User: The target is a bacterial SCP2 domain-containing protein.

Target sequence: MYENAKQVFEEKIATKIKTDPSKAKAIGALVVFHITGAQQGDWTLDCSKEPAILAEGGTEGAKVEVTMSEEDFVKLANGGLNPQMAFLGGKLKVKGDMGLAIKLGQILT

Starting nanobody: QVQLQESGGGLVQAGGSLRLSCAASGSTSRIKVMGWYRQAPGKQRELVAVIEDGKAAYADSVKGRFTISRDNAKNTVYLQMDSLRPEDTAVYYCNALTRDGGWDQYWGQGTQVTVSS

Structure prediction before any mutation:
């Protein structure tokens, strides 16, 4: 079980893009995550590269920006929250290309 | 591994009703979540409703008008659409999530719903 957003990015997501690059390739675009809460931070996943590049920190020009609290993001990664329920419940907020955001769910989970 | 087939779309007058069906086949025992998306011409695809373990959630634009339900024995999900409006016109897509180390998505081919004024 992951305990914080940094672990989710650096362990779960980093492993997913390495072992199953087809999901990141299908996105093919720059994505920014805004993780909110007491330990807030931005993360960038650049799926326009092969292999995709994960970096701490935000950037401009992302085709999709995803906002979640750290608590909900960790629940999502641990399987305690499915991405569609998170989206409809307002726990996962999306700005930009919704078609790419739908594909992004396969990387986050 | 999972195939989804929608049915029940068509042309309906504003204020009318339609019921969409989506039958799942293949490795259906792993299906945990089923749902409906829609895509209007020139618009992005949007999530409309989802059901997991008998609990449903809806987009704000359809709350109180649409009802999702699932028959687990038939591996079929339904979308009852009441009080239809022209802005509900779209291709409706069935979606399923399976749990196998993570969430994998499967899509149907879509069924057209057209609401005339």
């Amino acid at each position: 079980m992951y305990e914080n957003a940094k672990q989710v990015f650096e362990e779960k997501i980093a492993t997913k893009i390495k072992t199953d690059p087809s999901k990141a390739k299908a996105i093919g675009a720059l994505v920014v995550f805004h993780i909110t809460g007491a330990q807030q931070g931005d993360w960038t996943l650049d799926c326009s590269k092969e292999p995709a590049i994960l970096a701490e920190g935000g950037t401009e020009g992302a085709k999709v920006e995803v906002t979640m609290s750290e608590e909900d993001f960790v629940k999502l990664a641990n399987g305690g929250l499915n991405p569609q329920m998170a989206f409809l419940g307002g726990k996962l907020k999306v700005k930009g290309d919704m078609g790419l955001a739908i594909k992004l769910g396969q990387i986050l989970t | 591994q999972v195939q989804l087939q929608e049915s029940g779309g068509g042309l309906v007058q504003a204020g009318g009703s339609l019921r969409l069906s989506c039958a799942a086949s293949g490795s259906t025992s792993r299906i945990k979540v089923m749902g409906w998306y829609r895509q209007a011409p020139g618009k992005q695809r949007e999530l409309v409703a989802v059901i997991e373990d008998g609990k449903a959630a809806y987009a704000d634009s359809v709350k109180g008008r649409f009802t999702i339900s699932r028959d687990n024995a038939k591996n079929t999900v339904y979308l009852q659409m009441d009080s239809l409006r022209p802005e509900d016109t779209a291709v409706y897509y069935c979606n399923a999530l399976t749990r196998d180390g993570g969430w994998d998505q499967y899509w149907g081919q879509g069924t057209q719903v057209t609401v005339s004024s």

Every structure and binding outcome discussed here is a computational prediction, and none comes from an experiment.

What is the expected binding outcome of the nanobody mutation E52D?

Advisor: Probably unchanged binding. In CDR2, E52 hydrogen bonds to target N82, and the shorter aspartate keeps that bond, so either acid seems able to reach. The starting nanobody remains the working design.

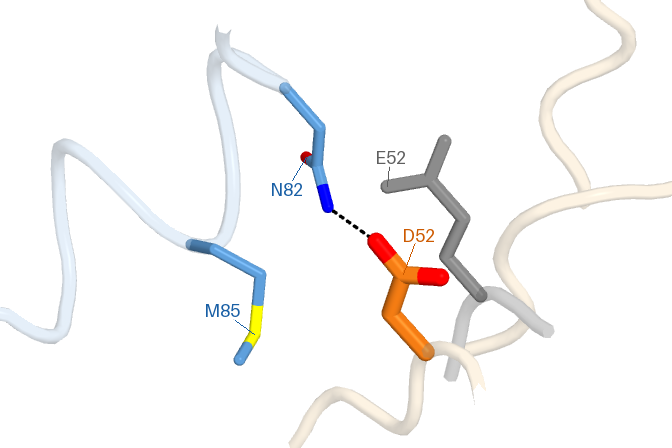
E52D beside target N82 and M85, with the old side chain gray, the new one orange and target residues blue. Here and below, any dashes link polar atoms that lie close in one sampled model; only those that persist from model to model count as bonds in the text.

User: Is the nanobody predicted to bind worse after A56N and G101P?

Advisor: No, it is predicted to bind about the same, and neither mutation is kept. N56 in CDR2 gains a faint contact with target M85, while position 101 in CDR3 loses one with target T109.

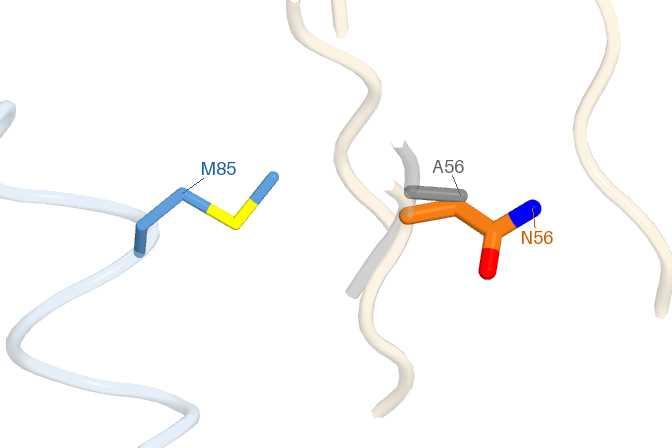
A56N beside target M85.

User: If we make V50Q and L97Y, do we lose predicted affinity?

Advisor: Yes, predicted affinity falls sharply, and the pair is dropped. V50 in CDR2 sits against target Q84, M85 and L88, and L97 in CDR3 also meets Q84. The mutant cannot be placed reliably on the target, so its contacts are unknown. Larger side chains may crowd this patch, but neither mutation can be blamed alone.

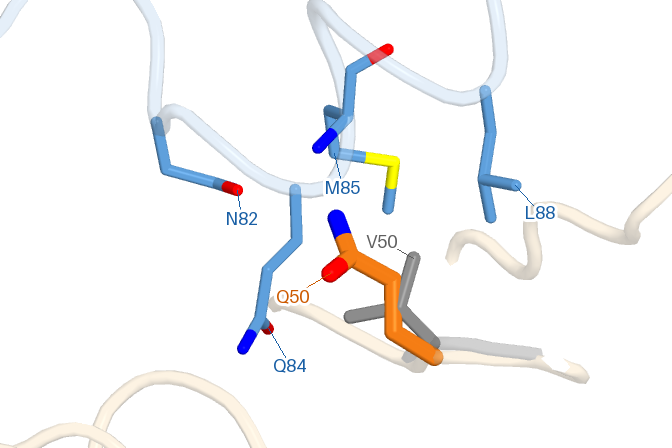
V50Q, with the mutant laid onto the earlier design's pose, near target N82, Q84, M85 and L88.

User: What is the expected outcome of R99E with W103Y?

Advisor: Probably unchanged binding, so the working design stands. In CDR3, E99 loses the arginine's glancing contacts with target N78 and G79. W103 lies against target N82, P83 and T109, whereas tyrosine retains only T109.

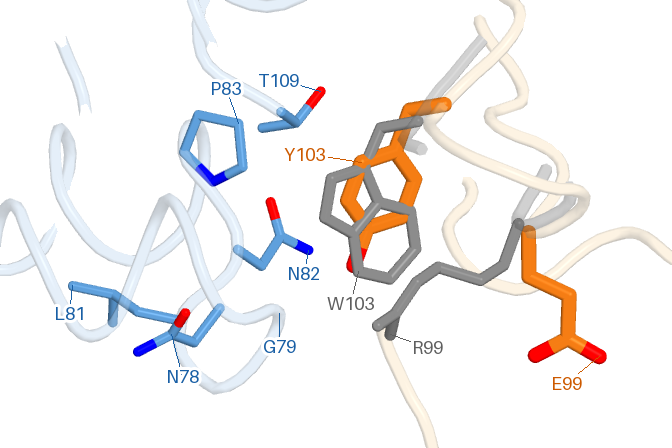
W103Y and R99E near target N78, G79, N82, P83 and T109.

User: Does Y58L make a worse binder in the predictions?

Advisor: No, modelled binding is about the same, and Y58 stays. Either side chain at this CDR2 position only grazes target L88, which may be why the ring is dispensable.

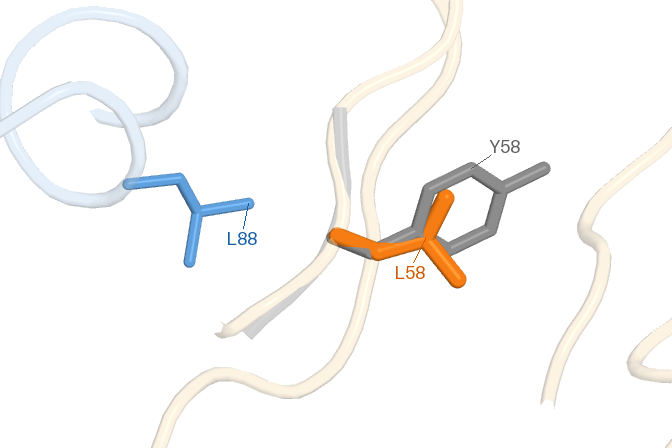
Y58L beside target L88.

User: If we make L97N, does computed affinity fall?

Advisor: No, computed affinity rises, and L97N enters the working design. Leucine rests against target Q84, whereas asparagine hydrogen bonds to it. A small amide plausibly suits the polar end of that glutamine better than a hydrocarbon does. The gain comes even though binder N95 loses its hydrogen bond to Q84, and binder E52 trades its bond to target N82 for contact with M85.

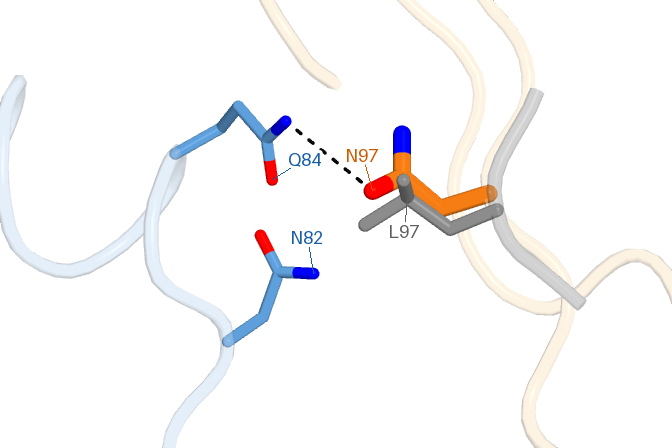
L97N beside target N82 and Q84.

User: What should we expect from N97L with R99P?

Advisor: Probably diminished binding, so N97 and R99 stay. L97 replaces the hydrogen bond to target Q84 with simple packing, and P99 loses the faint contacts with target N78 and G79. Undoing the favorable L97N is the likely cause, though the proline may contribute.

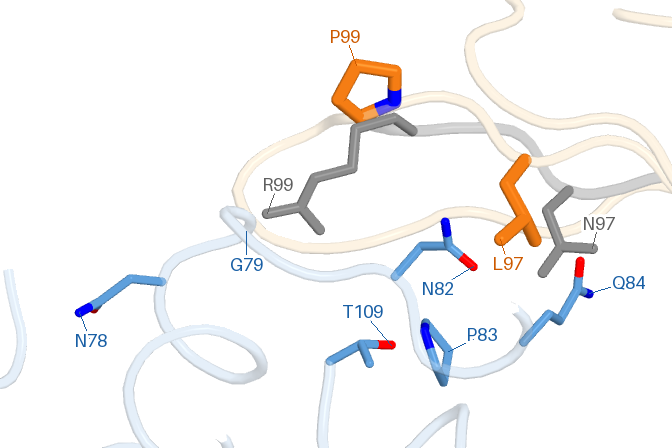
N97L and R99P near target N78, G79, N82 and Q84.

User: With N97 in place, is an E52D mutant predicted to bind worse than the working design?

Advisor: No, it is predicted to bind about the same, and E52 is retained. Both acids now lean on target M85, so shortening the side chain changes little.

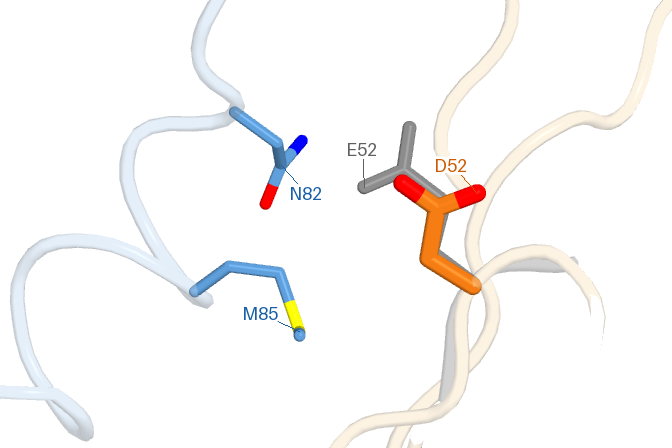
E52D beside target N82 and M85.

User: Do we lose predicted affinity with E52L?

Advisor: No, predicted affinity holds, though the mutation is not adopted. Leucine contacts target N82 where glutamate meets M85. The negative charge appears unnecessary in this setting.

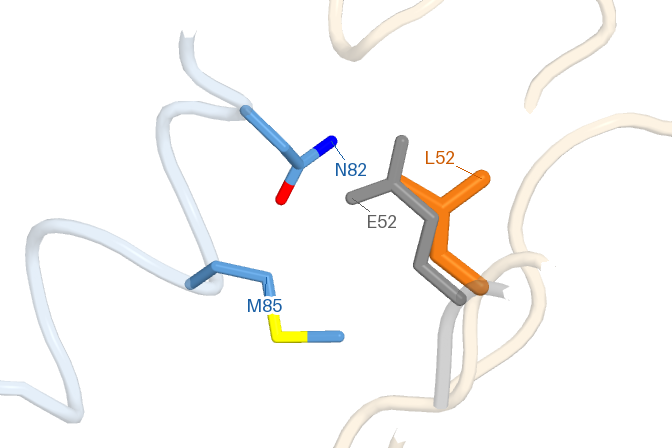
E52L beside target N82 and M85.

User: What is the expected binding outcome of N97H?

Advisor: Probably diminished binding, so N97 stays. Histidine keeps the hydrogen bond to target Q84, presses against that residue and adds a bond to target N82. These contacts do not explain the loss. The ring may simply fit less comfortably than a compact amide.

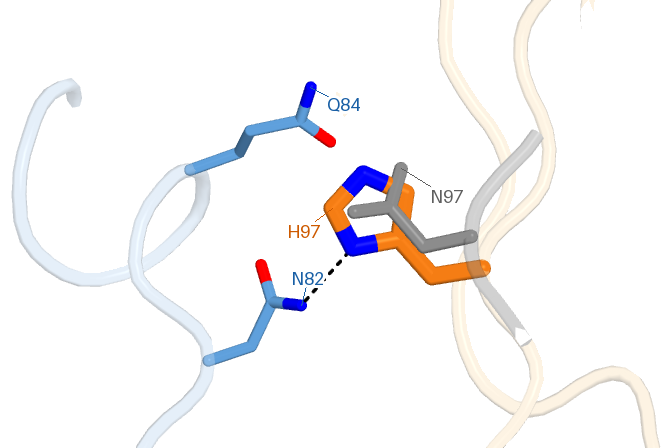
N97H beside target N82 and Q84.

User: Is modelled binding worse after A59P?

Advisor: No, modelled binding is about the same, and A59 stays. This CDR2 alanine only brushes target L88. Proline makes fuller nonpolar contact with it, without an evident benefit.

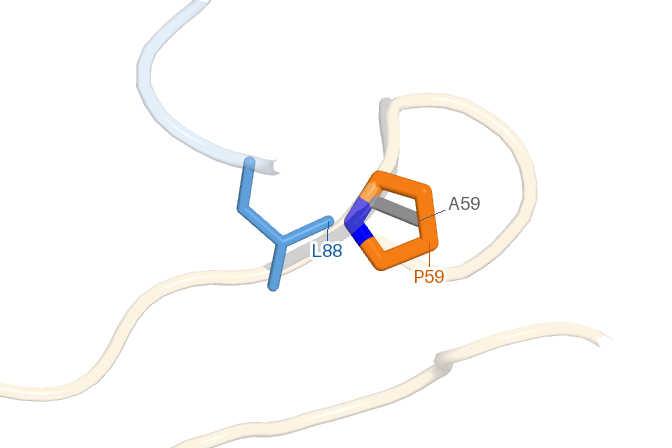
A59P beside target L88.

User: If we make V33N and V50Q, do we lose predicted affinity?

Advisor: Yes, predicted affinity drops steeply, and both are discarded. In CDR1, V33 rests against target N82, which N33 hardly reaches. Q50 contacts target Q84 and M85 as valine does, but burying a polar amide beside methionine may be costly. Both mutants containing V50Q fare very badly, which casts suspicion on it, although each carries another mutation.

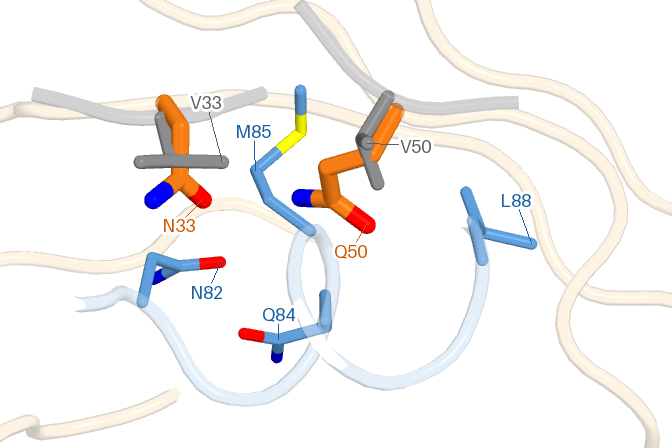
V50Q and V33N near target N82, Q84, M85 and L88.

User: What outcome is expected for Q105M?

Advisor: Probably unchanged binding, so Q105 remains. This CDR3 glutamine skims target Q84 and I102, while methionine settles against I102. The nonpolar pairing is chemically reasonable but brings no clear advantage.

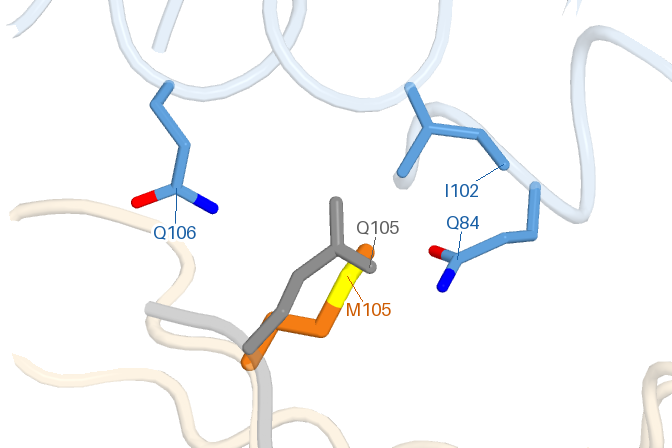
Q105M near target Q84, I102 and Q106.

User: Is the nanobody predicted to bind worse after W103Y alone?

Advisor: No, it is predicted to bind better, and W103Y joins the working design. Tryptophan contacts target N82, P83 and T109, and its backbone hydrogen bonds to T109. Tyrosine keeps only the packing against T109. Elsewhere, binder N95 regains its hydrogen bond to target Q84 and binder Q105 meets target Q106, so the smaller ring may let CDR3 settle better. The earlier neutral mutant with W103Y also has E99 and L97, either of which could mask the benefit.

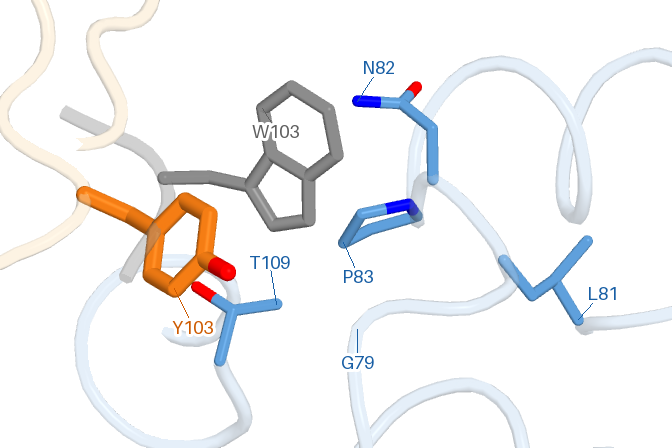
W103Y near target G79, L81, N82, P83 and T109.

User: If we make D104P, does computed affinity fall?

Advisor: No, computed affinity is maintained, and D104 stays. This CDR3 aspartate forms a salt bridge with target K23, while proline lies against target Q84 and I102. The new packing may offset the loss of that bridge, of binder Y103's contact with target T109, and of binder Q105's hydrogen bond to the target I102 backbone.

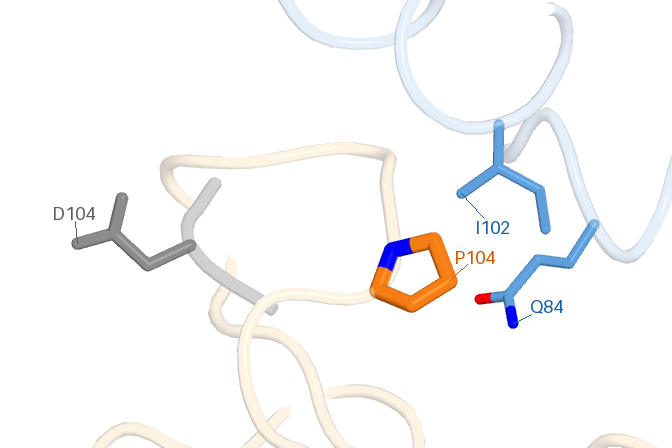
D104P, with the old binder laid onto the new pose, near target Q84 and I102.

User: What is the expected outcome of V33T with E52D?

Advisor: Probably improved binding, and both enter the working design. E52 by now only grazes target N82 and M85, whereas D52 hydrogen bonds to N82. T33 gives up valine's packing against N82 for light contact with target N82 and Q84, and binder V50 loses contact with target L88. The new bond may help, but E52D alone is neutral in earlier settings and V33T is never tried alone, so the credit belongs to the pair.

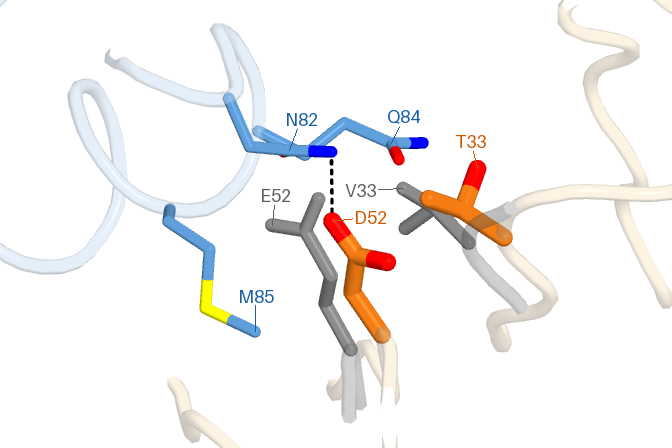
E52D and V33T near target N82, Q84 and M85.

User: Is predicted binding worse after T28S and G102P?

Advisor: No, predicted binding is about the same, and neither is kept. Position 28 in CDR1 makes no lasting target contact with either side chain. In CDR3, proline removes only the glycine's marginal contact with target K16.

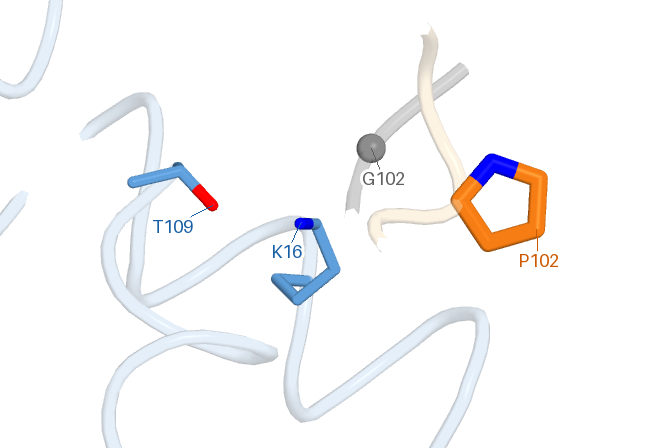
G102P near target K16 and T109.

User: Which design comes out best overall?

Advisor: The one carrying V33T, E52D, L97N and W103Y. It is predicted to bind far better than the starting nanobody, and its interface is modelled with confidence.

Final sequence: QVQLQESGGGLVQAGGSLRLSCAASGSTSRIKTMGWYRQAPGKQRELVAVIDDGKAAYADSVKGRFTISRDNAKNTVYLQMDSLRPEDTAVYYCNANTRDGGYDQYWGQGTQVTVSS

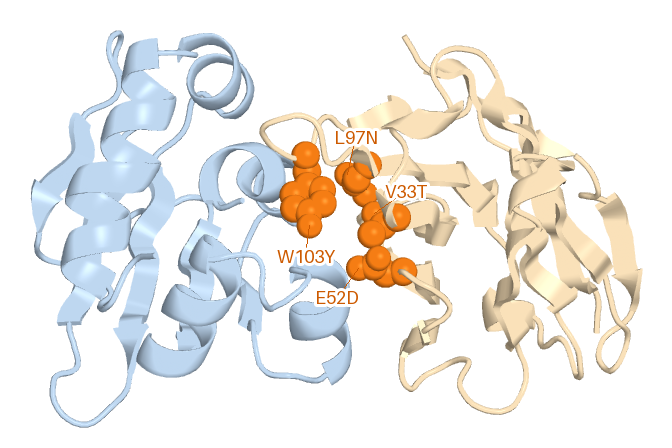
The whole final complex, with the target pale blue, the binder pale orange and the side chains that differ from the start as orange spheres.

User: What does this target want from a binder?

Advisor: The predictions favor hydrogen-bonding partners for target N82 and Q84, with nonpolar side chains around them. Binder D52 bonds to N82, and binder Y37 and N95 bond to Q84. Binder L47, V50 and A57 together cover target M85 and L88, while framework Y37 and W107 lie against target I102.

Further out, binder Q44 bonds to the target backbone at G96 and M98, and binder Q105 does so at I102. Binder D104 pairs with target K23. Proline at binder position 104 or methionine at 105 is nevertheless tolerated.

Among the binder positions varied, the predictions prefer a compact amide at 97 to leucine or histidine, although N97's bond to target Q84 is not among the final model's main contacts. With N97 present, they favor tyrosine over tryptophan at 103, next to target T109, and they favor the short polar pair T33 and D52.

They argue for keeping a small nonpolar residue at binder position 50 and avoiding glutamine there, with the caveat that V50Q appears only alongside other mutations. They also give little reason to add contacts for their own sake: extra packing from binder position 59 or 105 leaves predicted binding level, and histidine at 97 lowers it despite an added hydrogen bond.